Fitting an antibody to a patch of phenylalanines and charges

How does an antibody cover a surface where greasy phenylalanines sit beside glutamates and lysines? It has to shield the rings from water without leaving buried charges unpaired. That is the problem posed by a largely helical site on a DUF4325 domain-containing protein from Fusobacteriaceae. All structures and binding outcomes here are computed, not measured.

Target sequence: MTIKIINFIEHGPEVLFNKISENLKKKKNIILDFHSLESLNYGFLEESIGKLLDSYTFEALQFKITFKNVDVGIKEMLAKIIKEKSL

Starting antibody Fv: VH: QVQLVQSGAEVKKPGASVKVSCKASGYGANLQRIHWVRQAPGQGLEWVGWIIINVDIIFYAQKFRGRVTMTRDTSISTAYMELSRLRSDDTAVYYCARVAPVSDDVLKMYWGRGTLVTVSS VL: QAVLTQPPSVSGAPGQRVTISCTGSSSNIGGGLRVHWYQQLPGTAPKLLIYGDNKRASGVPDRFSGSKSGTSASLAITGLQAEDEADYYCQSFDRSRDGNVFGGGTQLTVL

Computed backbone of the complex, before any changes:
Amino acid sequence: MTIKIINFIEHGPEVLFNKISENLKKKKNIILDFHSLESLNYGFLEESIGKLLDSYTFEALQFKITFKNVDVGIKEMLAKIIKEKSL
Amino acid sequence: QVQLVQSGAEVKKPGASVKVSCKASGYGANLQRIHWVRQAPGQGLEWVGWIIINVDIIFYAQKFRGRVTMTRDTSISTAYMELSRLRSDDTAVYYCARVAPVSDDVLKMYWGRGTLVTVSS
Amino acid sequence: QAVLTQPPSVSGAPGQRVTISCTGSSSNIGGGLRVHWYQQLPGTAPKLLIYGDNKRASGVPDRFSGSKSGTSASLAITGLQAEDEADYYCQSFDRSRDGNVFGGGTQLTVL
């Protein structure tokens, strides 16, 4: 399942979180595609993708989610979220 | 099951470097995230850093930045920690540890037996 | 001094309940950062007991439990057994140090 992050910016982080969570509950592998995104609000990432760490271990998510086309600034935000919220 | 096998004890002089290895072996042995934790004799635990293989992310504790390098060789399922410019207060047992999911929301942590590094003049 | 403060020792009789405290600050536990707990038997590597404040690692019996409130966390052990005699460490992420920090350790004696 490919989820294009740019299509969720207008709809807010909760809609993206719910979309990812629904597919994880269905045992589907997910591709998160950041194509056309040079920057992204930290709060958006924290409340969408980061919120998954409330229910899943980082280690479990590594097998289920693939990140594609991630700009360096977004990579740094994701790394900070992982560093703070995972074991 | 998964076993983490660390390299043997080392004796070093101040100013030298040491490279400790940690090989994952057994069923399901692919490396994902390896923590390095040390313990000086009679002291508590101290985090050195961790490396995530699949997403090219490495974090070092602030105390060790500039002296520690963490690397891996996935072809032999081995992680490495190198500590340079050794001092006597670097004398410790160095542990590697791997976090692995048992299910979506349950994890287990595997530890090596430790590598004693003694730094003496 | 360890960043997270633990009592140096606690003791209890077999079958009793003991608790081990872990006190941090606003840069770690008080800032909402998660707490993890490790057991270390003499001469062995540590073992993860509790992660994410209150979740048991695989194979850990449910007489071990964790909780967190304010700047502090607690490990509770009920039905104390002789094999529980060990050192116990708490651990959290600390924002001001940009890294993981441990408590100084608590030696549990079973009397």

The prefixes H: and L: mark the antibody's heavy and light chains, each numbered sequentially, and target residues have no prefix. Each trial modifies the reference, meaning the best design so far.

Trial 1 changes L to K at position H:31 and Y to S at position L:51. Predicted affinity increases greatly, making this the reference. Neither old residue holds a steady contact. H:K31, in CDR-H1, now lies against F63 and hydrogen-bonds to Q62 through its backbone, while framework residue L:S51 only grazes L87. L:R34 also gains a bond to the K85 backbone. Either substitution may contribute.

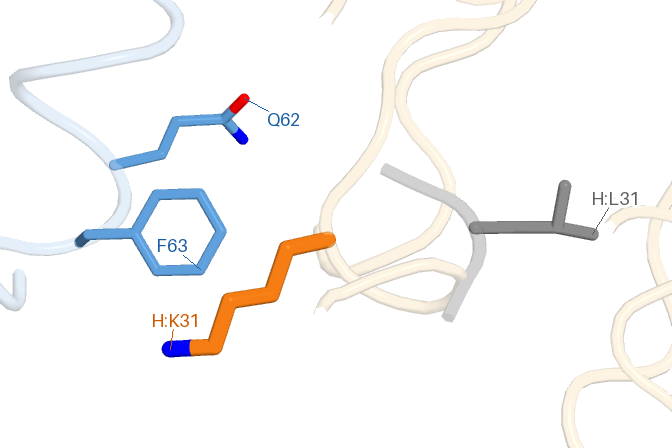
L to K at H:31 beside Q62 and F63, with the old side chain gray, the new one orange and target residues blue. Here and below, any dashes link polar atoms that lie close in one sampled model; only those that persist from model to model count as bonds in the text.

Trial 2 changes F to Q at position H:59 and V to Q at position H:106. The predicted effect is negative. H:59 still meets K83 and H:106 still brushes T57, so their contacts explain little, although H:N54 loses its hydrogen bond to Q62.

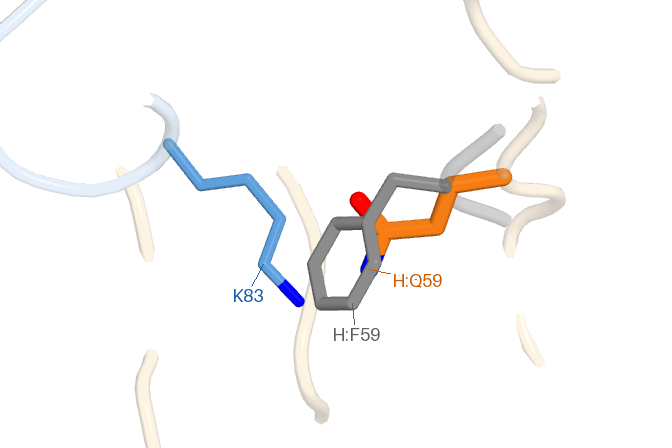
F to Q at H:59, with K83.

Trial 3 pairs I to L at position H:52 with L to K at position H:107, and the modelled interface deteriorates sharply. H:L52 stays against F58, but the CDR-H3 lysine keeps only T57, giving up leucine's contacts with E59 and L87. The salt bridge from H:R33 to E59 also disappears. A charge may fit poorly where leucine was nestled.

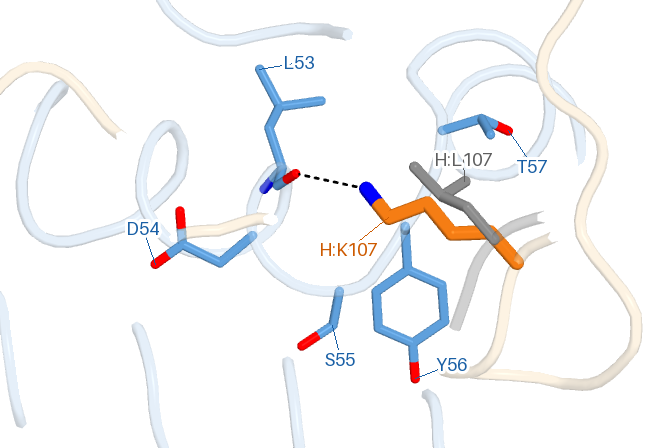
L to K at H:107, with target residues L53 through T57.

Trial 4 combines D to T at position H:104, L to T at position H:107 and R to Y at position L:34. Predicted affinity decreases greatly. The salt bridges from H:104 to K64 and from L:34 to D54 vanish, as expected with neutral replacements, and the shorter H:T107 misses E59 and L87.

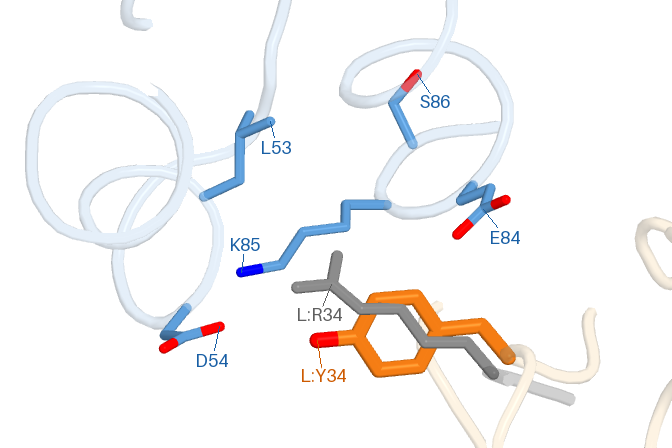
R to Y at L:34, with L53, D54 and K85.

With Y to K at position H:27 and R to E at position L:34, trial 5 is far less likely to bind, by the model. H:27 lets go of F63. L:34 loses its bonds to the L53 and K85 backbones and its bridge to D54, which glutamate would tend to repel.

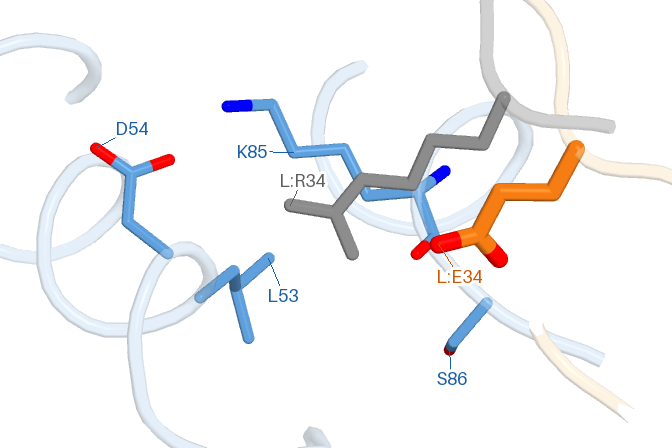
R to E at L:34, with L53, D54, K85 and S86.

Trial 6 changes F to Q at position H:59, D to S at position H:104 and H to T at position L:36. This is predicted to be very harmful. Contacts with K83 and L87 survive, and serine keeps the backbone bond to T57, but it cannot pair charges with K64, a plausible cost.

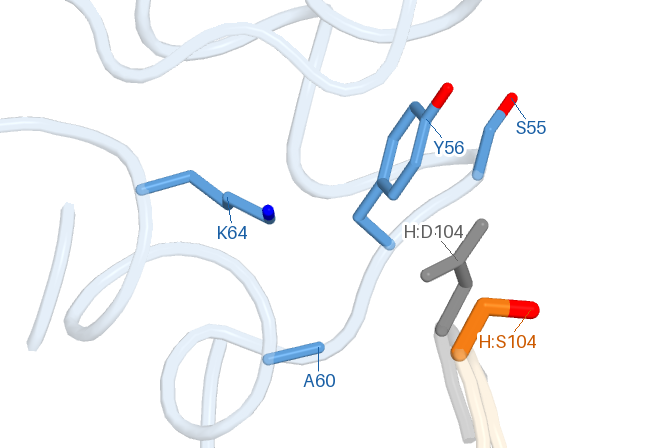
D to S at H:104, with S55, Y56, A60 and K64.

Trial 7 changes K to P at position H:31 and R to M at position H:33. Predicted affinity is about the same, and the reference stays. Proline loosens the hold on Q62 and F63. Methionine gives up the E59 salt bridge but rests against F58 and S86, its backbone bonding to Q62. Gains and losses may cancel.

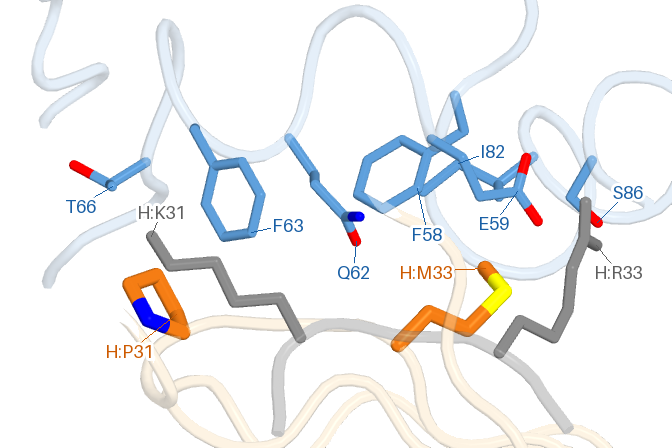
R to M at H:33 and K to P at H:31, with F58, E59, Q62 and F63.

Trial 8 brings together I to W at position H:57, F to Q at position H:59 and R to Y at position L:34. The predicted effect is strongly negative. Tryptophan spreads over K75, L78 and I82, and glutamine hydrogen-bonds to K83. These additions apparently cannot offset losing the arginine's salt bridge and its bonds to the target backbone.

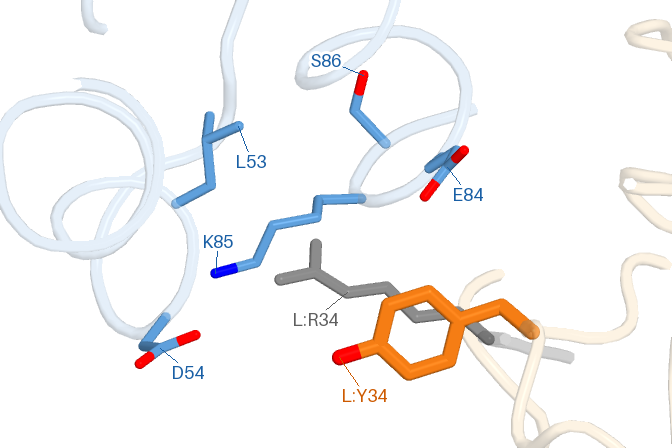
R to Y at L:34, with L53, D54 and K85.

In trial 9, I to V at position H:52 accompanies N to F at position H:54, both in CDR-H2. The modelled interface deteriorates. The new ring reaches F58, F67 and I82 but sacrifices the Q62 hydrogen bond, while the smaller valine withdraws from F58. Extra hydrophobic contact does not seem to repay those losses.

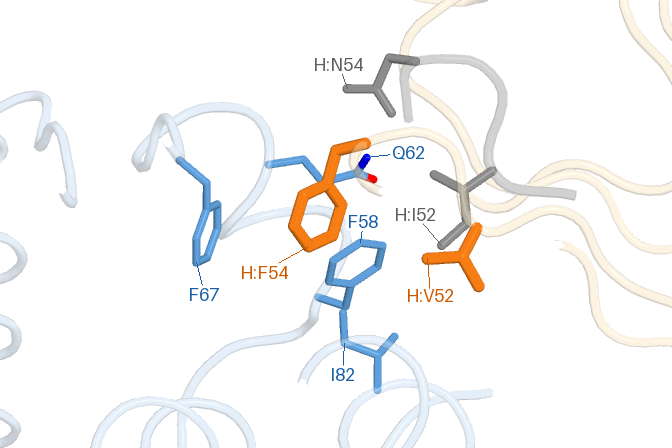
N to F at H:54 and I to V at H:52, with F58, Q62, F67 and I82.

Trial 10 changes I to W at position H:52 and R to N at position L:95. Predicted affinity decreases steeply. Tryptophan touches F58, Q62, F67 and I82, but Q62 loses its bonds to H:K31 and H:N54, perhaps through crowding. In CDR-L3, asparagine forfeits the E84 salt bridge.

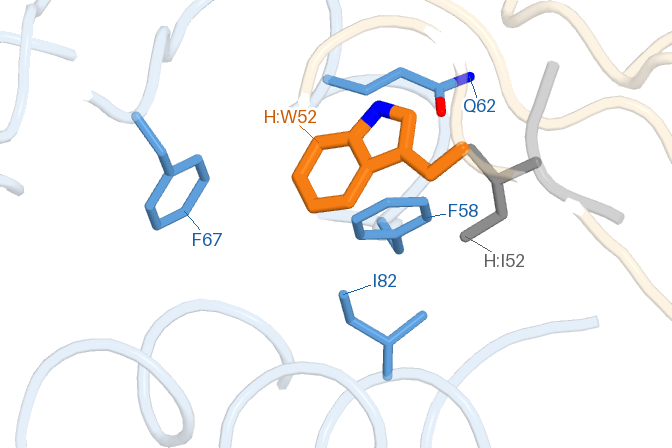
I to W at H:52, with F58, Q62, F67 and I82.

Trial 11, with L to Y at position L:33 and N to I at position L:100, is predicted to be very harmful. L:33 still leans on E84 and L:100 still skims L87. The cause may be indirect, since L:R95 loses its bridge to E84 and H:R65 ends up near the similarly charged K83.

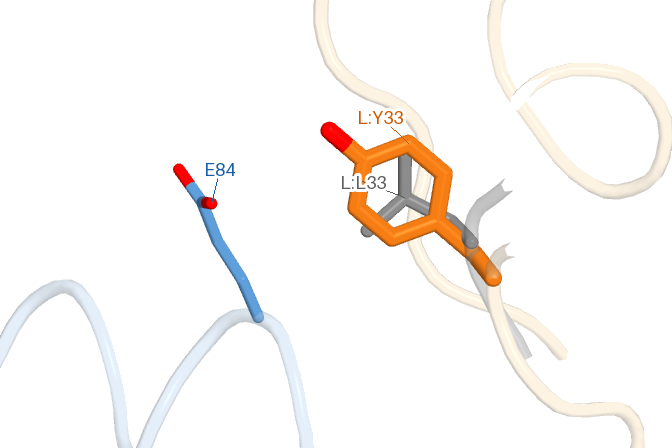
L to Y at L:33, with E84.

Trial 12 combines R to M at position H:33, V to T at position H:55 and A to F at position H:100. The modelled interface improves, and this becomes the reference. Methionine again trades the E59 bridge for F58 and Q62. H:55, previously without a steady partner, meets F67 and bonds to K75 through its own backbone. H:F100 settles against F63, which H:K31 releases. Since methionine brought no net gain in trial 7, its companions may matter, but none is tested alone.

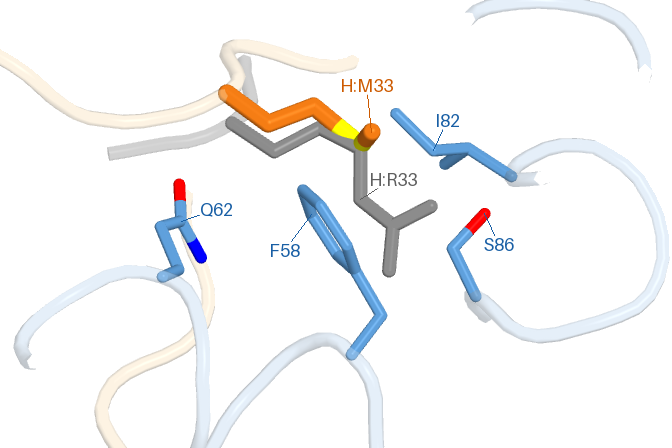
R to M at H:33, with F58, Q62, I82 and S86.

Trial 13 alters CDR-H1 with G to N at position H:28, K to A at position H:31 and M to F at position H:33. Predicted affinity decreases. The first two positions make little contact before or after. Phenylalanine keeps methionine's partners and adds E59 and I82, while L:L48 loses L87. The ring may be too bulky, though the contacts do not settle this.

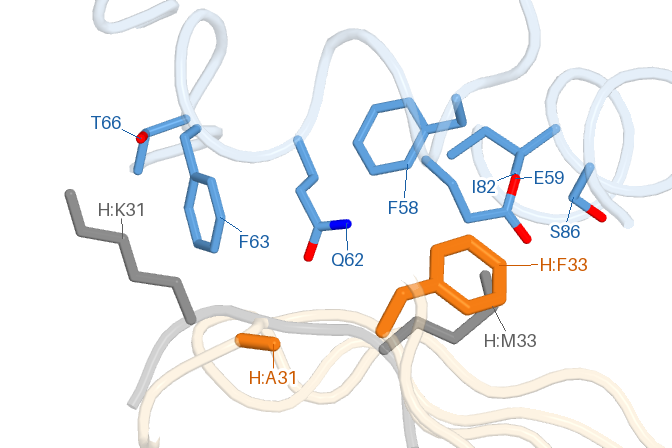
M to F at H:33 and K to A at H:31, with F58, E59, Q62 and I82.

Trial 14 changes M to L at position H:33 and S to Y at position L:51. The pair is predicted to be harmless but is not carried forward. Leucine loses S86 yet preserves the F58 contact and the backbone bond to Q62, suggesting that another aliphatic side chain can serve. The restored tyrosine touches L87.

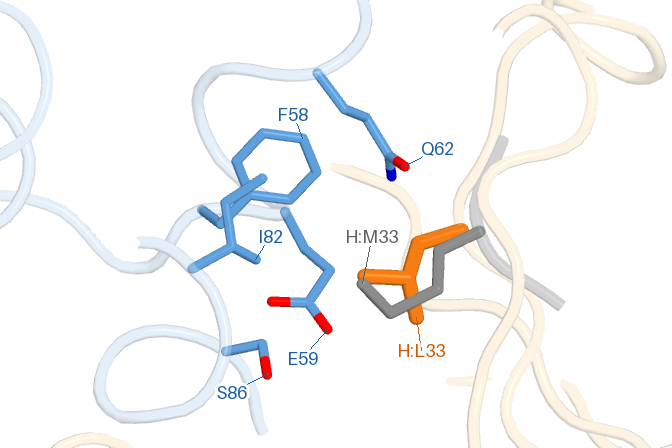
M to L at H:33, with F58, Q62 and S86.

After N to I at position H:54 and F to L at position L:93, trial 15 is much less likely to bind, by the model. Isoleucine picks up F58 and F67, but H:M33 loses Q62 and S86. Leucine still meets K83 and E84, perhaps covering their carbon stems less well than a flat ring.

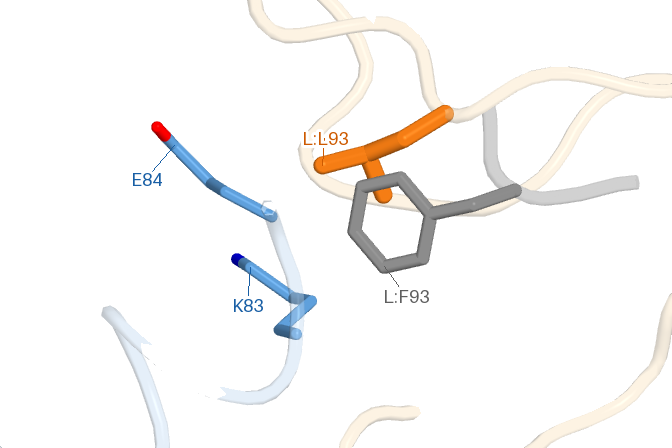
F to L at L:93, with K83 and E84.

Trial 16 changes F to V at position H:100 and S to Y at position L:51. The predicted effect is neutral, leaving the reference in place. Valine scarcely reaches F63, while tyrosine adds L87. Either the H:100 ring is dispensable or the tyrosine compensates.

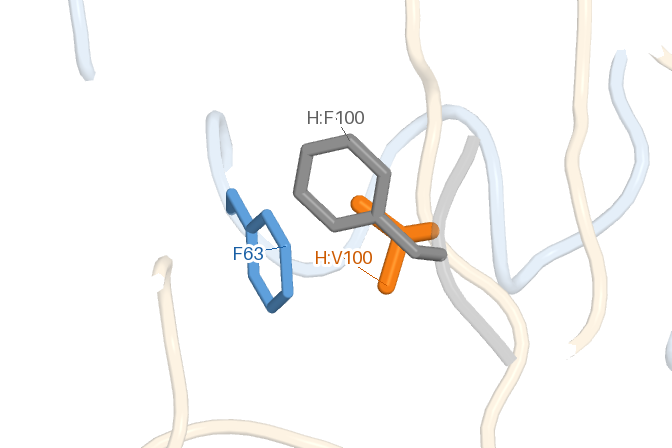
F to V at H:100, with F63.

Trial 17 pairs G to N at position H:28 with S to Y at position L:51. Predicted affinity holds roughly steady, and neither substitution is kept. Asparagine gains F63 and tyrosine gains L87, possibly offset by H:P101 and H:L107 leaving E59.

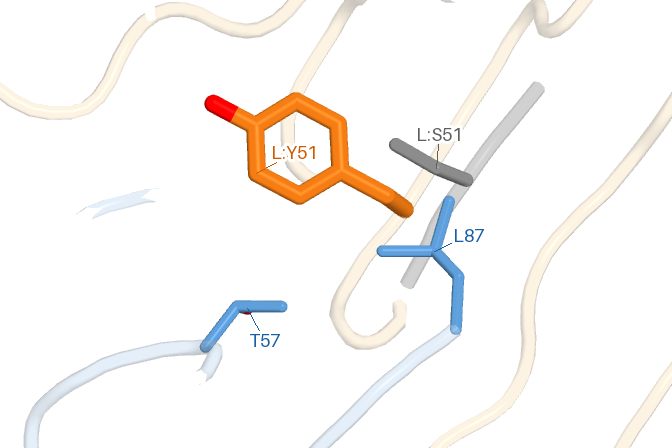
S to Y at L:51, with T57 and L87.

The best design overall comes from trial 12 and carries H:K31, H:M33, H:T55, H:F100 and L:S51. Its predicted affinity is far above that of the start, and its interface is modelled with confidence.

Final sequence: VH: QVQLVQSGAEVKKPGASVKVSCKASGYGANKQMIHWVRQAPGQGLEWVGWIIINTDIIFYAQKFRGRVTMTRDTSISTAYMELSRLRSDDTAVYYCARVFPVSDDVLKMYWGRGTLVTVSS VL: QAVLTQPPSVSGAPGQRVTISCTGSSSNIGGGLRVHWYQQLPGTAPKLLISGDNKRASGVPDRFSGSKSGTSASLAITGLQAEDEADYYCQSFDRSRDGNVFGGGTQLTVL

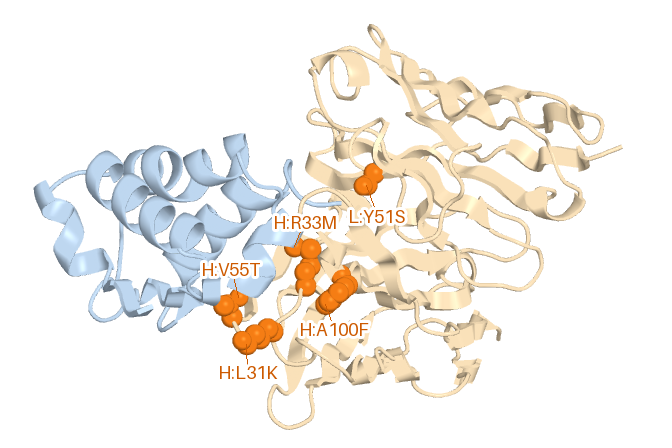
The final complex, with the target pale blue, the binder pale orange and side chains that differ from the start as orange spheres.

What does this target want? The predictions favor moderately sized hydrophobic side chains against F58, namely isoleucine at H:52 and methionine or leucine at H:33. H:Y27, H:F100 and H:P101 cover F63, though valine appears tolerable at H:100. Small, polar H:T55 suits the space by F67 and K75, and the rings of H:W50, H:F59 and L:F93 lie along K83. Around this packing, the predictions favor complementary charges: H:D104 for K64 and L:R95 for E84, with L:D98, never varied, pairing with K83. They also favor arginine at L:34, which bonds to the K85 backbone.

Because substitutions always come in groups, these preferences are inferences. Still, the predictions argue against neutralizing H:104 or L:95, neutralizing or reversing the charge at L:34, making H:59 or H:107 polar, and making H:54 hydrophobic. Larger rings at H:33, H:52 or H:57 touch more of the target, yet every design carrying one has lower predicted affinity than its reference.